# Nanobody mutants against a Geotoga petraea protein

Target, a predicted nucleotidyltransferase from Geotoga petraea: MNKNIKNEIEKITNKIKDTENIKKIYLFGSYAYGNPNINSDIDLCIISDGNKRKIEIMNDIREKIGYSIDYPLDIIVYKPEEFIERANSKTSLENKISNNGVVIYEKRAS

Starting nanobody (VHH): EVQLLESGGGEVQPGGSLRLSCAASGFNVRTYIMSWYRQAPGKQREWVSTIEAGFFINYAESVKGRFTISRDNAKNTLYLQMSSLRAEDTAVYYCAKLTQLDSSDSYSPDDVDYWGQGTLVTVKP

This is the structural model for those sequences.
Amino acid sequence: MNKNIKNEIEKITNKIKDTENIKKIYLFGSYAYGNPNINSDIDLCIISDGNKRKIEIMNDIREKIGYSIDYPLDIIVYKPEEFIERANSKTSLENKISNNGVVIYEKRAS
Amino acid sequence: EVQLLESGGGEVQPGGSLRLSCAASGFNVRTYIMSWYRQAPGKQREWVSTIEAGFFINYAESVKGRFTISRDNAKNTLYLQMSSLRAEDTAVYYCAKLTQLDSSDSYSPDDVDYWGQGTLVTVKP
């Protein structure tokens, strides 16, 4: 991954890590386990245990990130228990994320 | 329970080679940002190398071209292959698990989630 993409991922993470009860963010897809090119999406899997519905959490996250991002950005939001359950299926996207993704943020236990 | 256990340290002549290992438990080394640090006697702990994914490997300037970080996911083990060792490489080497991506050229020890116990590397004069 080049420095510009790494900087962009860090900026996104810093904008959102202290909001929406985010517990963990995975980077997945080509930047985590593939061969990215200039057109590749930044793919983020966000684990949030807040009380809001996932679609509301997603909308709030995208609003905080804004439109100044120069790279295509894909975001998926999960509740923690949902992610764990879906990851049990060996053919699921969640299984691949949990085994091959990169944890780029994890909230420390208090 | 997260645990990190370093091994492979020892005494070596200048120009020699060593391979350090860090056996991890309680998490997958494949999915976490993993680093090596070192601490020479009387000095602060300093960053050596980080592996984030197969494409995200960085080294401190002082070790570039001489050290190689790698991992074996089946054994859940992080490695540091050291070659062309010098007296200034003498230190206790620590394996570290991190929780946040940092775009700087190095990772502060303050960002480390869990430390190993360390393994001593001594390069003889």
């Amino acid at each position: 991954m080049n420095k510009n993409i790494k900087n962009e991922i860090e900026k996104i993470t810093n904008k959102i890590k202290d909001t929406e009860n985010i517990k963990k963010i995975y980077l997945f897809g080509s930047y985590a386990y593939g061969n990215p090119n200039i057109n590749s999406d930044i793919d983020l899997c966000i684990i949030s245990d807040g009380n809001k519905r996932k679609i509301e959490i997603m909308n709030d996250i995208r609003e905080k990130i804004g439109y100044s991002i120069d790279y295509p950005l894909d975001i998926i939001v999960y509740k923690p228990e949902e992610f764990i359950e879906r990851a049990n299926s060996k053919t699921s996207l969640e299984n691949k994320i949990s085994n091959n993704g990169v944890v780029i943020y994890e909230k420390r236990a208090s | 329970e997260v645990q990190l256990l370093e091994s492979g340290g020892g005494e070596v002549q200048p120009g020699g080679s060593l391979r350090l290992s860090c056996a991890a438990s309680g998490f997958n080394v494949r999915t976490y940002i993993m680093s090596w640090y070192r601490q020479a006697p009387g000095k602060q702990r300093e960053w050596v190398s980080t592996i984030e994914a197969g494409f995200f490997i960085n080294y401190a300037e002082s070790v570039k071209g001489r050290f190689t970080i790698s991992r074996d996911n089946a054994k859940n083990t992080l490695y540091l292959q050291m070659s062309s060792l010098r007296a200034e490489d003498t230190a206790v080497y620590y394996c570290a698990k991190l929780t946040q991506l940092d775009s700087s050229d190095s990772y502060s020890p303050d960002d480390v989630d869990y430390w190993g116990q360390g393994t001593l590397v001594t390069v003889k004069p």

The site spans the target's first helix (N2 to K17), its L27 to P36 region, and a stretch running from helical S98 through the V102 to E106 strand to R108. The binder's CDR1 and CDR3 make backbone hydrogen bonds to that strand, while CDR2 and CDR3 reach the first helix.

Nothing here has been assayed: structures and binding effects alike are computed. Numbering is sequential along each chain, not by an antibody scheme, and all mutations are in the binder.

## CDR1 and CDR3 along the target strand

With T31->I, S103->M and V112->P introduced, predicted affinity falls sharply. In the starting binder, T31 of CDR1 rests against target N99 and G101. In CDR3, S103 hydrogen-bonds to target N7 and E10, and the V112 backbone to target R108. The mutant cannot be placed reliably, so its contacts offer no explanation. The start remains the working design.

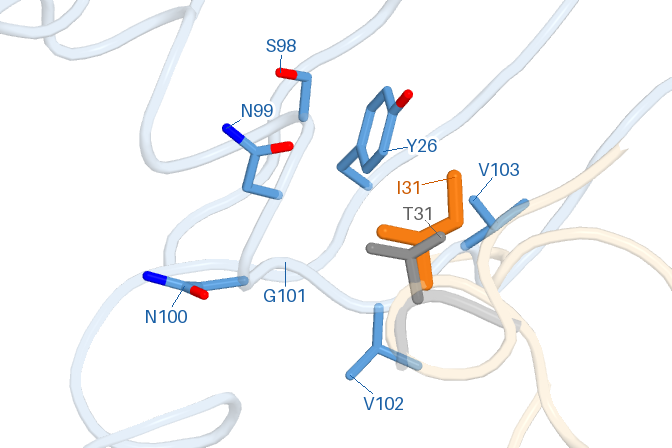
T31->I laid onto the earlier pose near target N99, G101 and V103, with the old side chain gray, the new one orange and target residues blue. Only one of the repeated predictions is pictured each time, with dashes for its possible hydrogen bonds; the discussion ignores those that don't recur across predictions.

The F55->Q, T99->N, D105->L mutant is predicted to bind about as well, and is not kept. Binder N99 retains the backbone bond to target E106. Binder Q55 gives up only glancing CDR2 contacts, and L105 loses a salt bridge to target K3, which suggests that this bridge is dispensable.

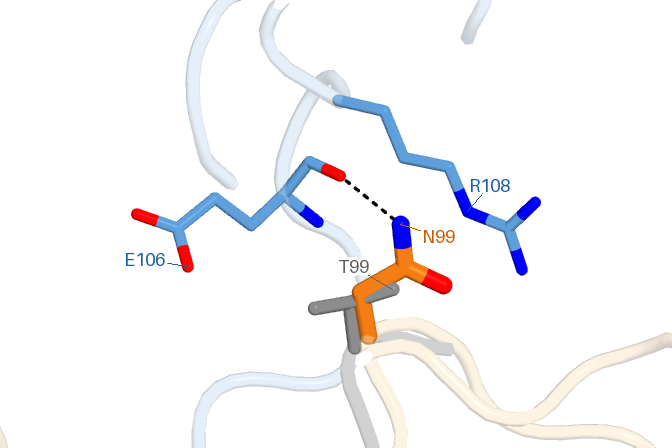
T99->N beside target E106 and R108.

The likely effect of G54->A with T99->Y is stronger predicted binding. Binder position 54, in CDR2, has no stable contact before or after. Binder Y99 keeps the backbone bond to target E106 and lies against target Y105 and R108. A ring suits such aromatic and arginine neighbours and may explain the gain, though neither mutation is tested alone. Both enter the working design.

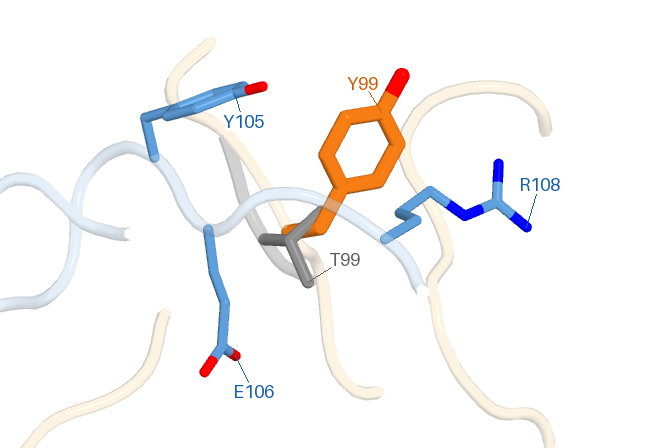
T99->Y with target Y105, E106 and R108.

Note on I33->F with D113->Y: computed affinity is much weaker. In CDR1, F33 presses on target V102, which isoleucine only grazes. In CDR3, Y113 replaces a negative charge near target E106 with packing against target E106 and R108. These look like gains, but binder L101 loses its packing on target I104, so the larger rings may unsettle the neighbouring fit.

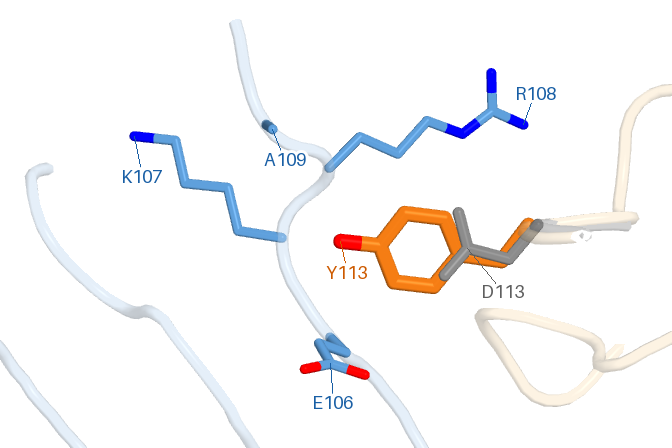
D113->Y near target E106 and R108.

Once Y32->W and D113->N are made, the modelled interaction is badly undermined. Binder Y32 lies against target V103 and E106 and hydrogen-bonds to the latter, an arrangement that bulkier tryptophan may not reproduce. Binder N113 would remove the like charge near target E106, but there is no dependable structure to inspect.

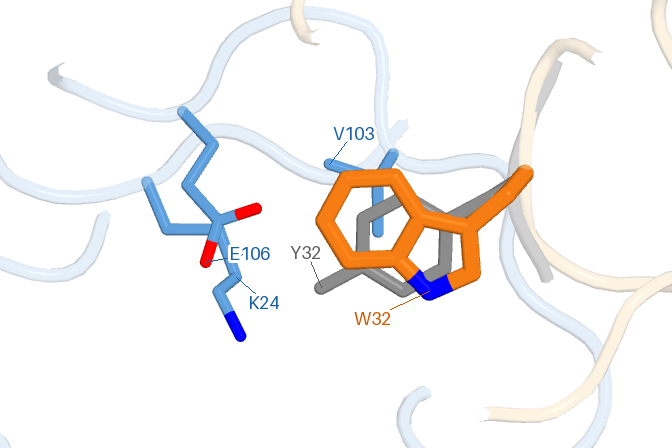
Y32->W with target K24, V103 and E106.

It seems that A53->V with D113->I is strongly unfavorable to predicted binding. In CDR2, A53 only brushes target A32, whereas valine reaches target M1, L27 and V102. Binder I113 sheds the like charge and makes no lasting contact. Added packing and less repulsion would ordinarily help, so the contacts do not explain this result.

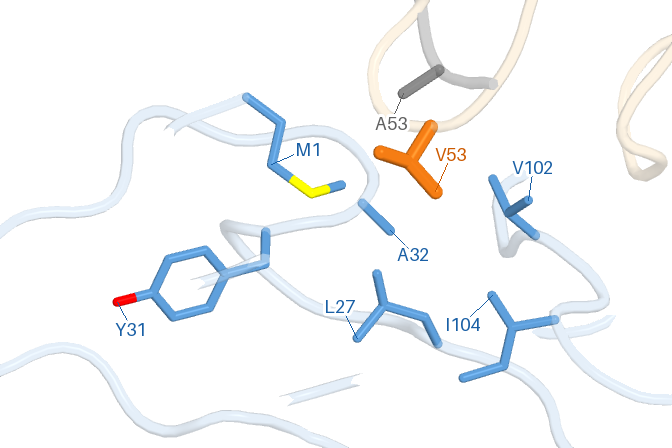
A53->V among target M1, L27, A32 and V102.

With Y99->A and L101->Y introduced in CDR3, predicted affinity drops steeply. Binder A99 keeps the backbone bond but loses the ring's packing against target Y105 and R108. Binder Y101 touches the same target residues as leucine: K6, I9, E10 and I104. The missing ring is a plausible cause, although crowding at position 101 could contribute.

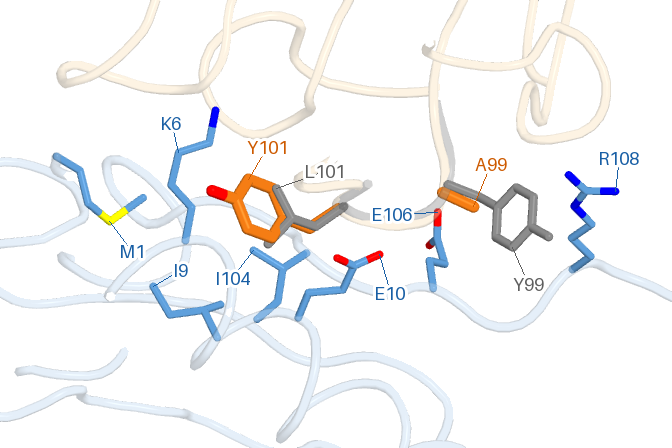
L101->Y and Y99->A with target K6, I9, E10, I104, E106 and R108.

The T31->F, D113->F mutant is expected to bind far worse. Binder T31 sits against target N99 and G101 while its backbone pairs with target V103, so there may be little room for a ring. No trustworthy pose emerges, and that effect cannot be separated from replacing binder D113 near target E106.

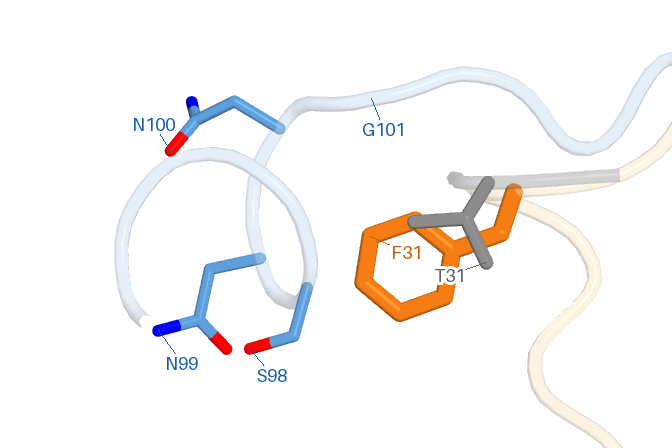
T31->F beside target S98 to G101.

## The first helix and neighbouring surfaces

The likely effect of Y32->N, E52->D and F56->L is much weaker predicted binding. Each shrinks a contacting side chain: binder Y32 meets target V103 and E106, while in CDR2, E52 forms a salt bridge with target K6 and F56 touches target M1. The replacements may fall short of these partners, but the mutant's placement is too uncertain to tell.

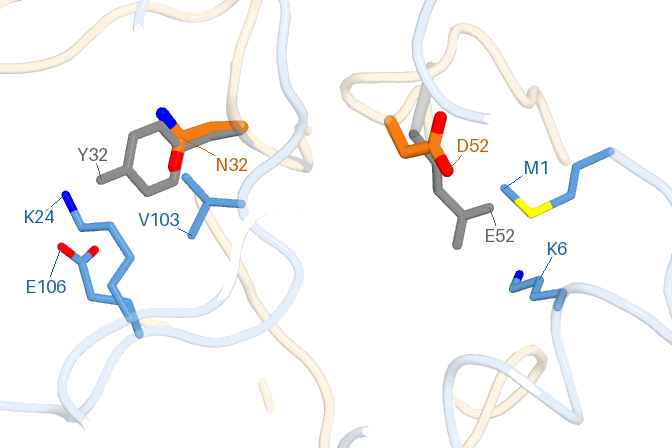
E52->D and Y32->N laid onto the earlier pose, with target K6, V103 and E106.

Note on F55->A with Q100->Y: modelled affinity weakens greatly. Binder A55 settles against target Y31 and P36, where phenylalanine only skims target G34. In CDR3, Y100 still lies on target Y105 but lacks glutamine's hydrogen bond to target K17. Losing that amide–lysine pairing may be the cost.

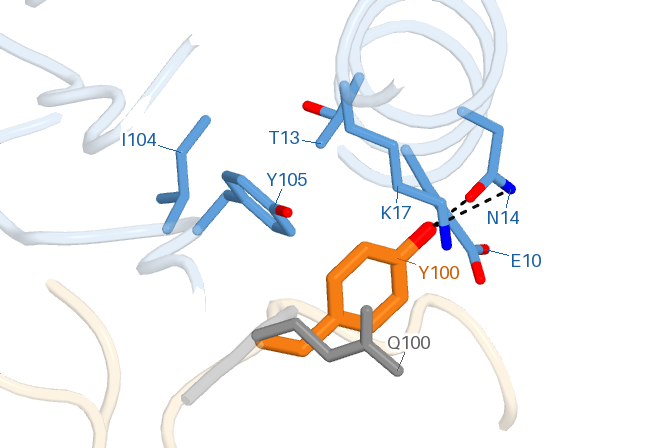
Q100->Y near target N14, K17 and Y105.

Once E52->W and S103->N are made, the predicted interaction is strengthened. Binder W52 trades the salt bridge with target K6 for packing across target K6, I9, L27, V102 and I104. This mostly nonpolar patch between helix and strands plausibly suits a broad indole better than a carboxylate. Binder N103 loses serine's hydrogen bonds to target N7 and E10, making tryptophan the likelier contributor, though it is not isolated. Both mutations are carried forward.

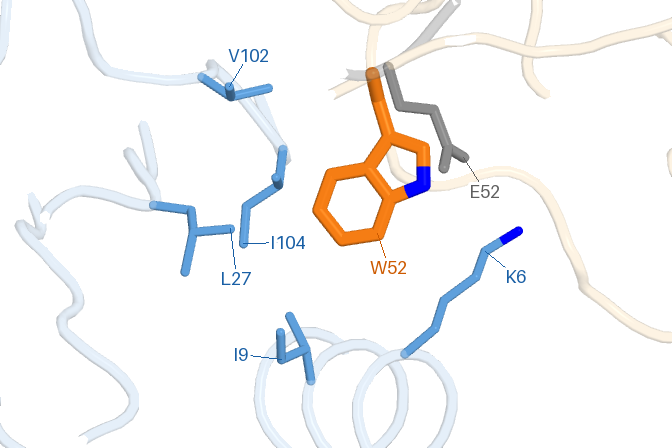
E52->W among target K6, I9, L27, V102 and I104.

Placed in the working design, T31->K, Q100->Y and D110->E seem highly unfavorable to computed binding. Binder K31 bonds to the backbone of target S98 but gives up packing on target N99 and G101. Binder Y100 touches target K17 without hydrogen-bonding to it, and position 110 stays marginal beside target R108. Binder W52 also loses target L27 and V102, so several losses may add up.

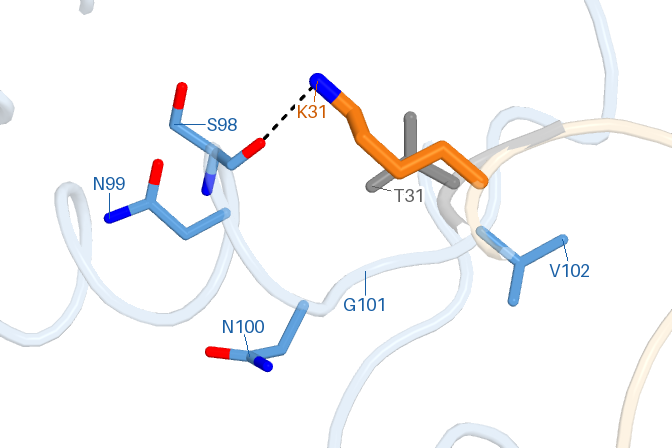
T31->K with target S98, N99 and G101.

With T31->V and Y32->I introduced, predicted affinity falls a long way. Valine resembles threonine in shape, and binder V31 keeps the old contacts while adding target N100. Binder I32 retains target V103 but loses both packing and hydrogen bonding to target E106. That points toward the tyrosine, without ruling out a role for threonine's hydroxyl.

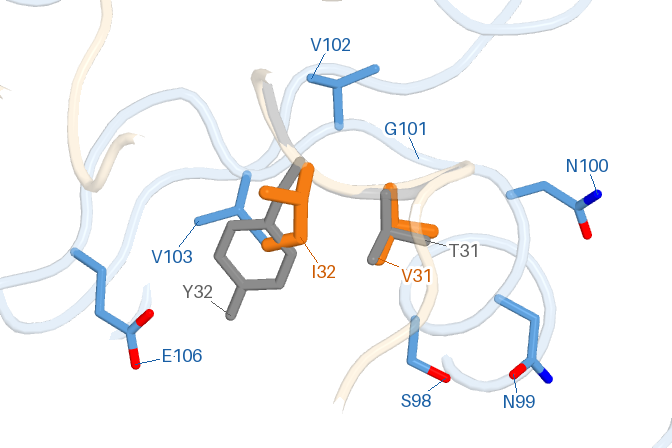
T31->V and Y32->I along target N99 to V103 and E106.

The A53->G, F55->V, N103->S mutant is predicted to bind better. Binder V55 keeps target P36 and adds packing and a backbone hydrogen bond to target N2, while binder G53 and the restored S103 make only light contact. Binder A54, itself unchanged, now pairs its backbone with target Y31 and A32 and leans on target Y33. Smaller neighbours may let CDR2 seat more closely. All three mutations join the working design.

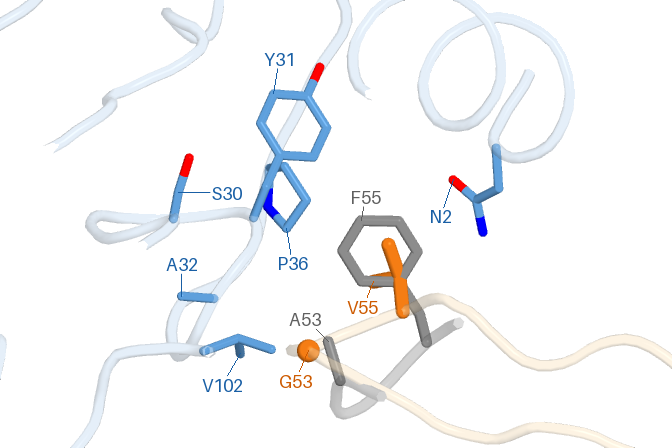
F55->V and A53->G with target N2, Y31, A32 and P36.

## Around target I104 and Y31

The likely effect of I33->M with Q100->I is far weaker modelled binding. Binder M33 touches target I104 just as isoleucine does. Binder I100 lies against target K17 and Y105, but its hydrocarbon side chain cannot accept the lysine's hydrogen bond, again suggesting that packing is no substitute there.

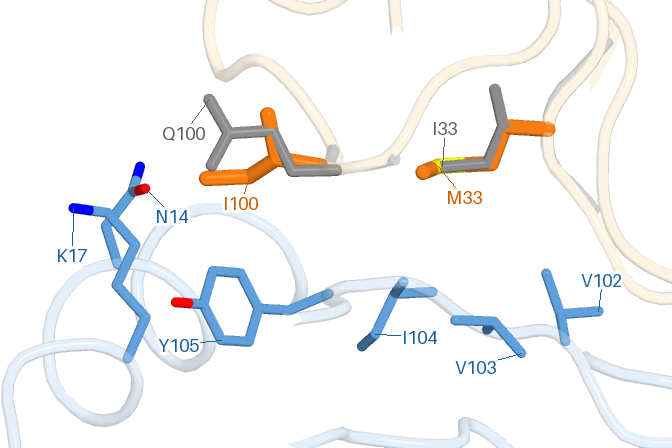
Q100->I and I33->M with target K17, I104 and Y105.

Note on L101->R with V112->T: predicted affinity is greatly reduced. Binder R101 gains a salt bridge to target E10, but brings a positive charge near target K6 and loses target I9 and I104, including the backbone pairing with the strand. This spot appears to want a nonpolar residue. Binder position 112 hardly reaches target R108 in either form.

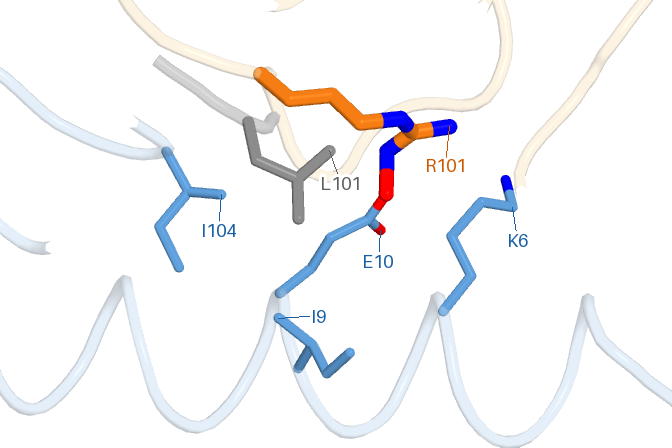
L101->R among target K6, I9, E10 and I104.

Once A54->V and F56->R are made, the computed interaction is severely undermined. Binder V54 loses the backbone bond to target Y31. In the working design, F56 covers target N2, I5, K6, I9 and Y31; arginine leaves the first helix, touching target M1 and bonding to the target Y31 backbone. Binder W52 also loses target I9 and I104, suggesting that the nonpolar CDR2 cluster loosens.

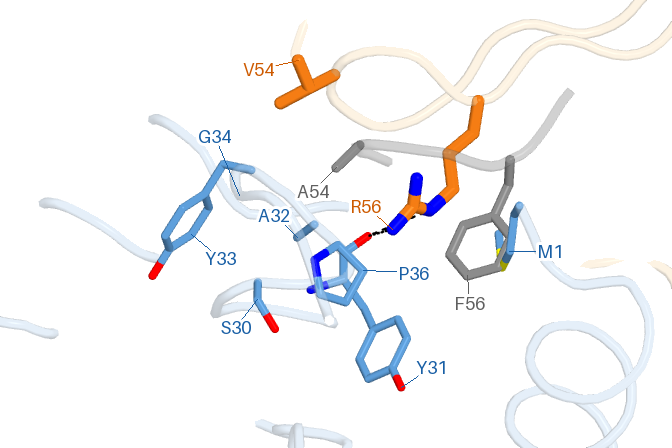
F56->R and A54->V near target M1, Y31, A32 and Y33.

It seems that I33->Y with S103->Y is very unfavorable to predicted binding. Binder I33 rests on target I104, and binder S103 just grazes target E10 and N14. Tyrosine may be too bulky at either place, but without a reliable pose the cause stays open.

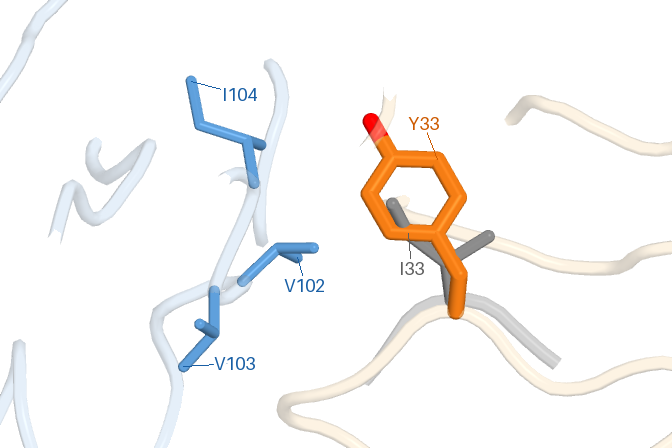
I33->Y beside target V102, V103 and I104.

With T31->W and I33->L introduced, expected affinity falls heavily. Binder L33 keeps contact with target I104. Binder W31 preserves the pairing with target V103 and bonds to the target N99 backbone, but loses threonine's packing on target N99 to G101. Binder R30, W52 and Q100 lose packing too, so the large ring may shift the wider interface.

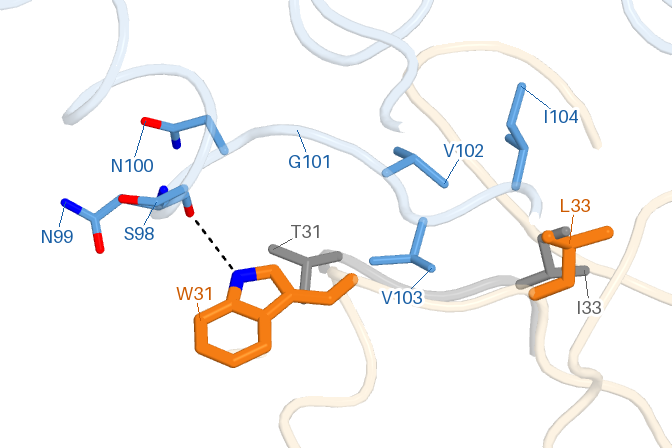
T31->W and I33->L along target S98 to I104.

## The whole interface

The best design of the series carries E52->W, A53->G, G54->A, F55->V and T99->Y. It is predicted to bind far better than the start, with a confidently modelled interface.

Final sequence: EVQLLESGGGEVQPGGSLRLSCAASGFNVRTYIMSWYRQAPGKQREWVSTIWGAVFINYAESVKGRFTISRDNAKNTLYLQMSSLRAEDTAVYYCAKLYQLDSSDSYSPDDVDYWGQGTLVTVKP

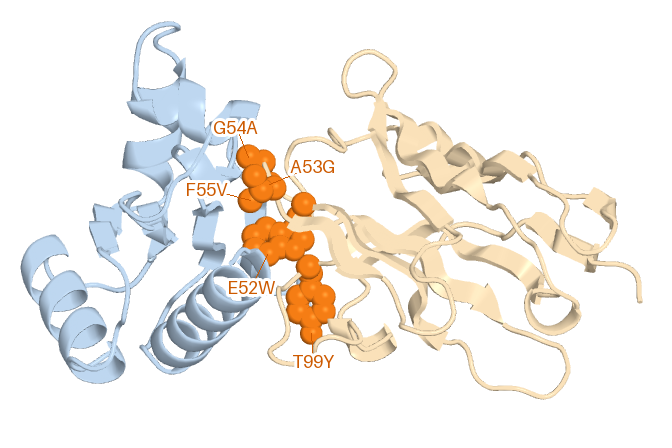
The final complex, with the target pale blue, the binder pale orange and side chains that differ from the start as orange spheres.

The predictions favor a binder that pairs its backbone with the target strand, through binder positions 31, 99 and 101, and covers the adjoining nonpolar surface. Aromatic W52 and F56 and aliphatic L101 provide that cover around target I9. Small residues at binder positions 53 to 55 appear to let CDR2 pair with the backbone of target Y31 and A32.

Along the strand, they favor a compact threonine at binder position 31, tyrosine at 32 and isoleucine at 33. In CDR3, they favor a ring at 99 against target R108, and at 100 a glutamine that can hydrogen-bond to target K17.

The changes to avoid are extra bulk at binder positions 31 and 33, arginine at 56 or 101, and trading the polar contacts of binder Q100 for packing alone. Every mutant replacing binder D113 also fares much worse, despite removing a like charge near target E106. Because the mutations come in groups, each of these preferences remains an inference.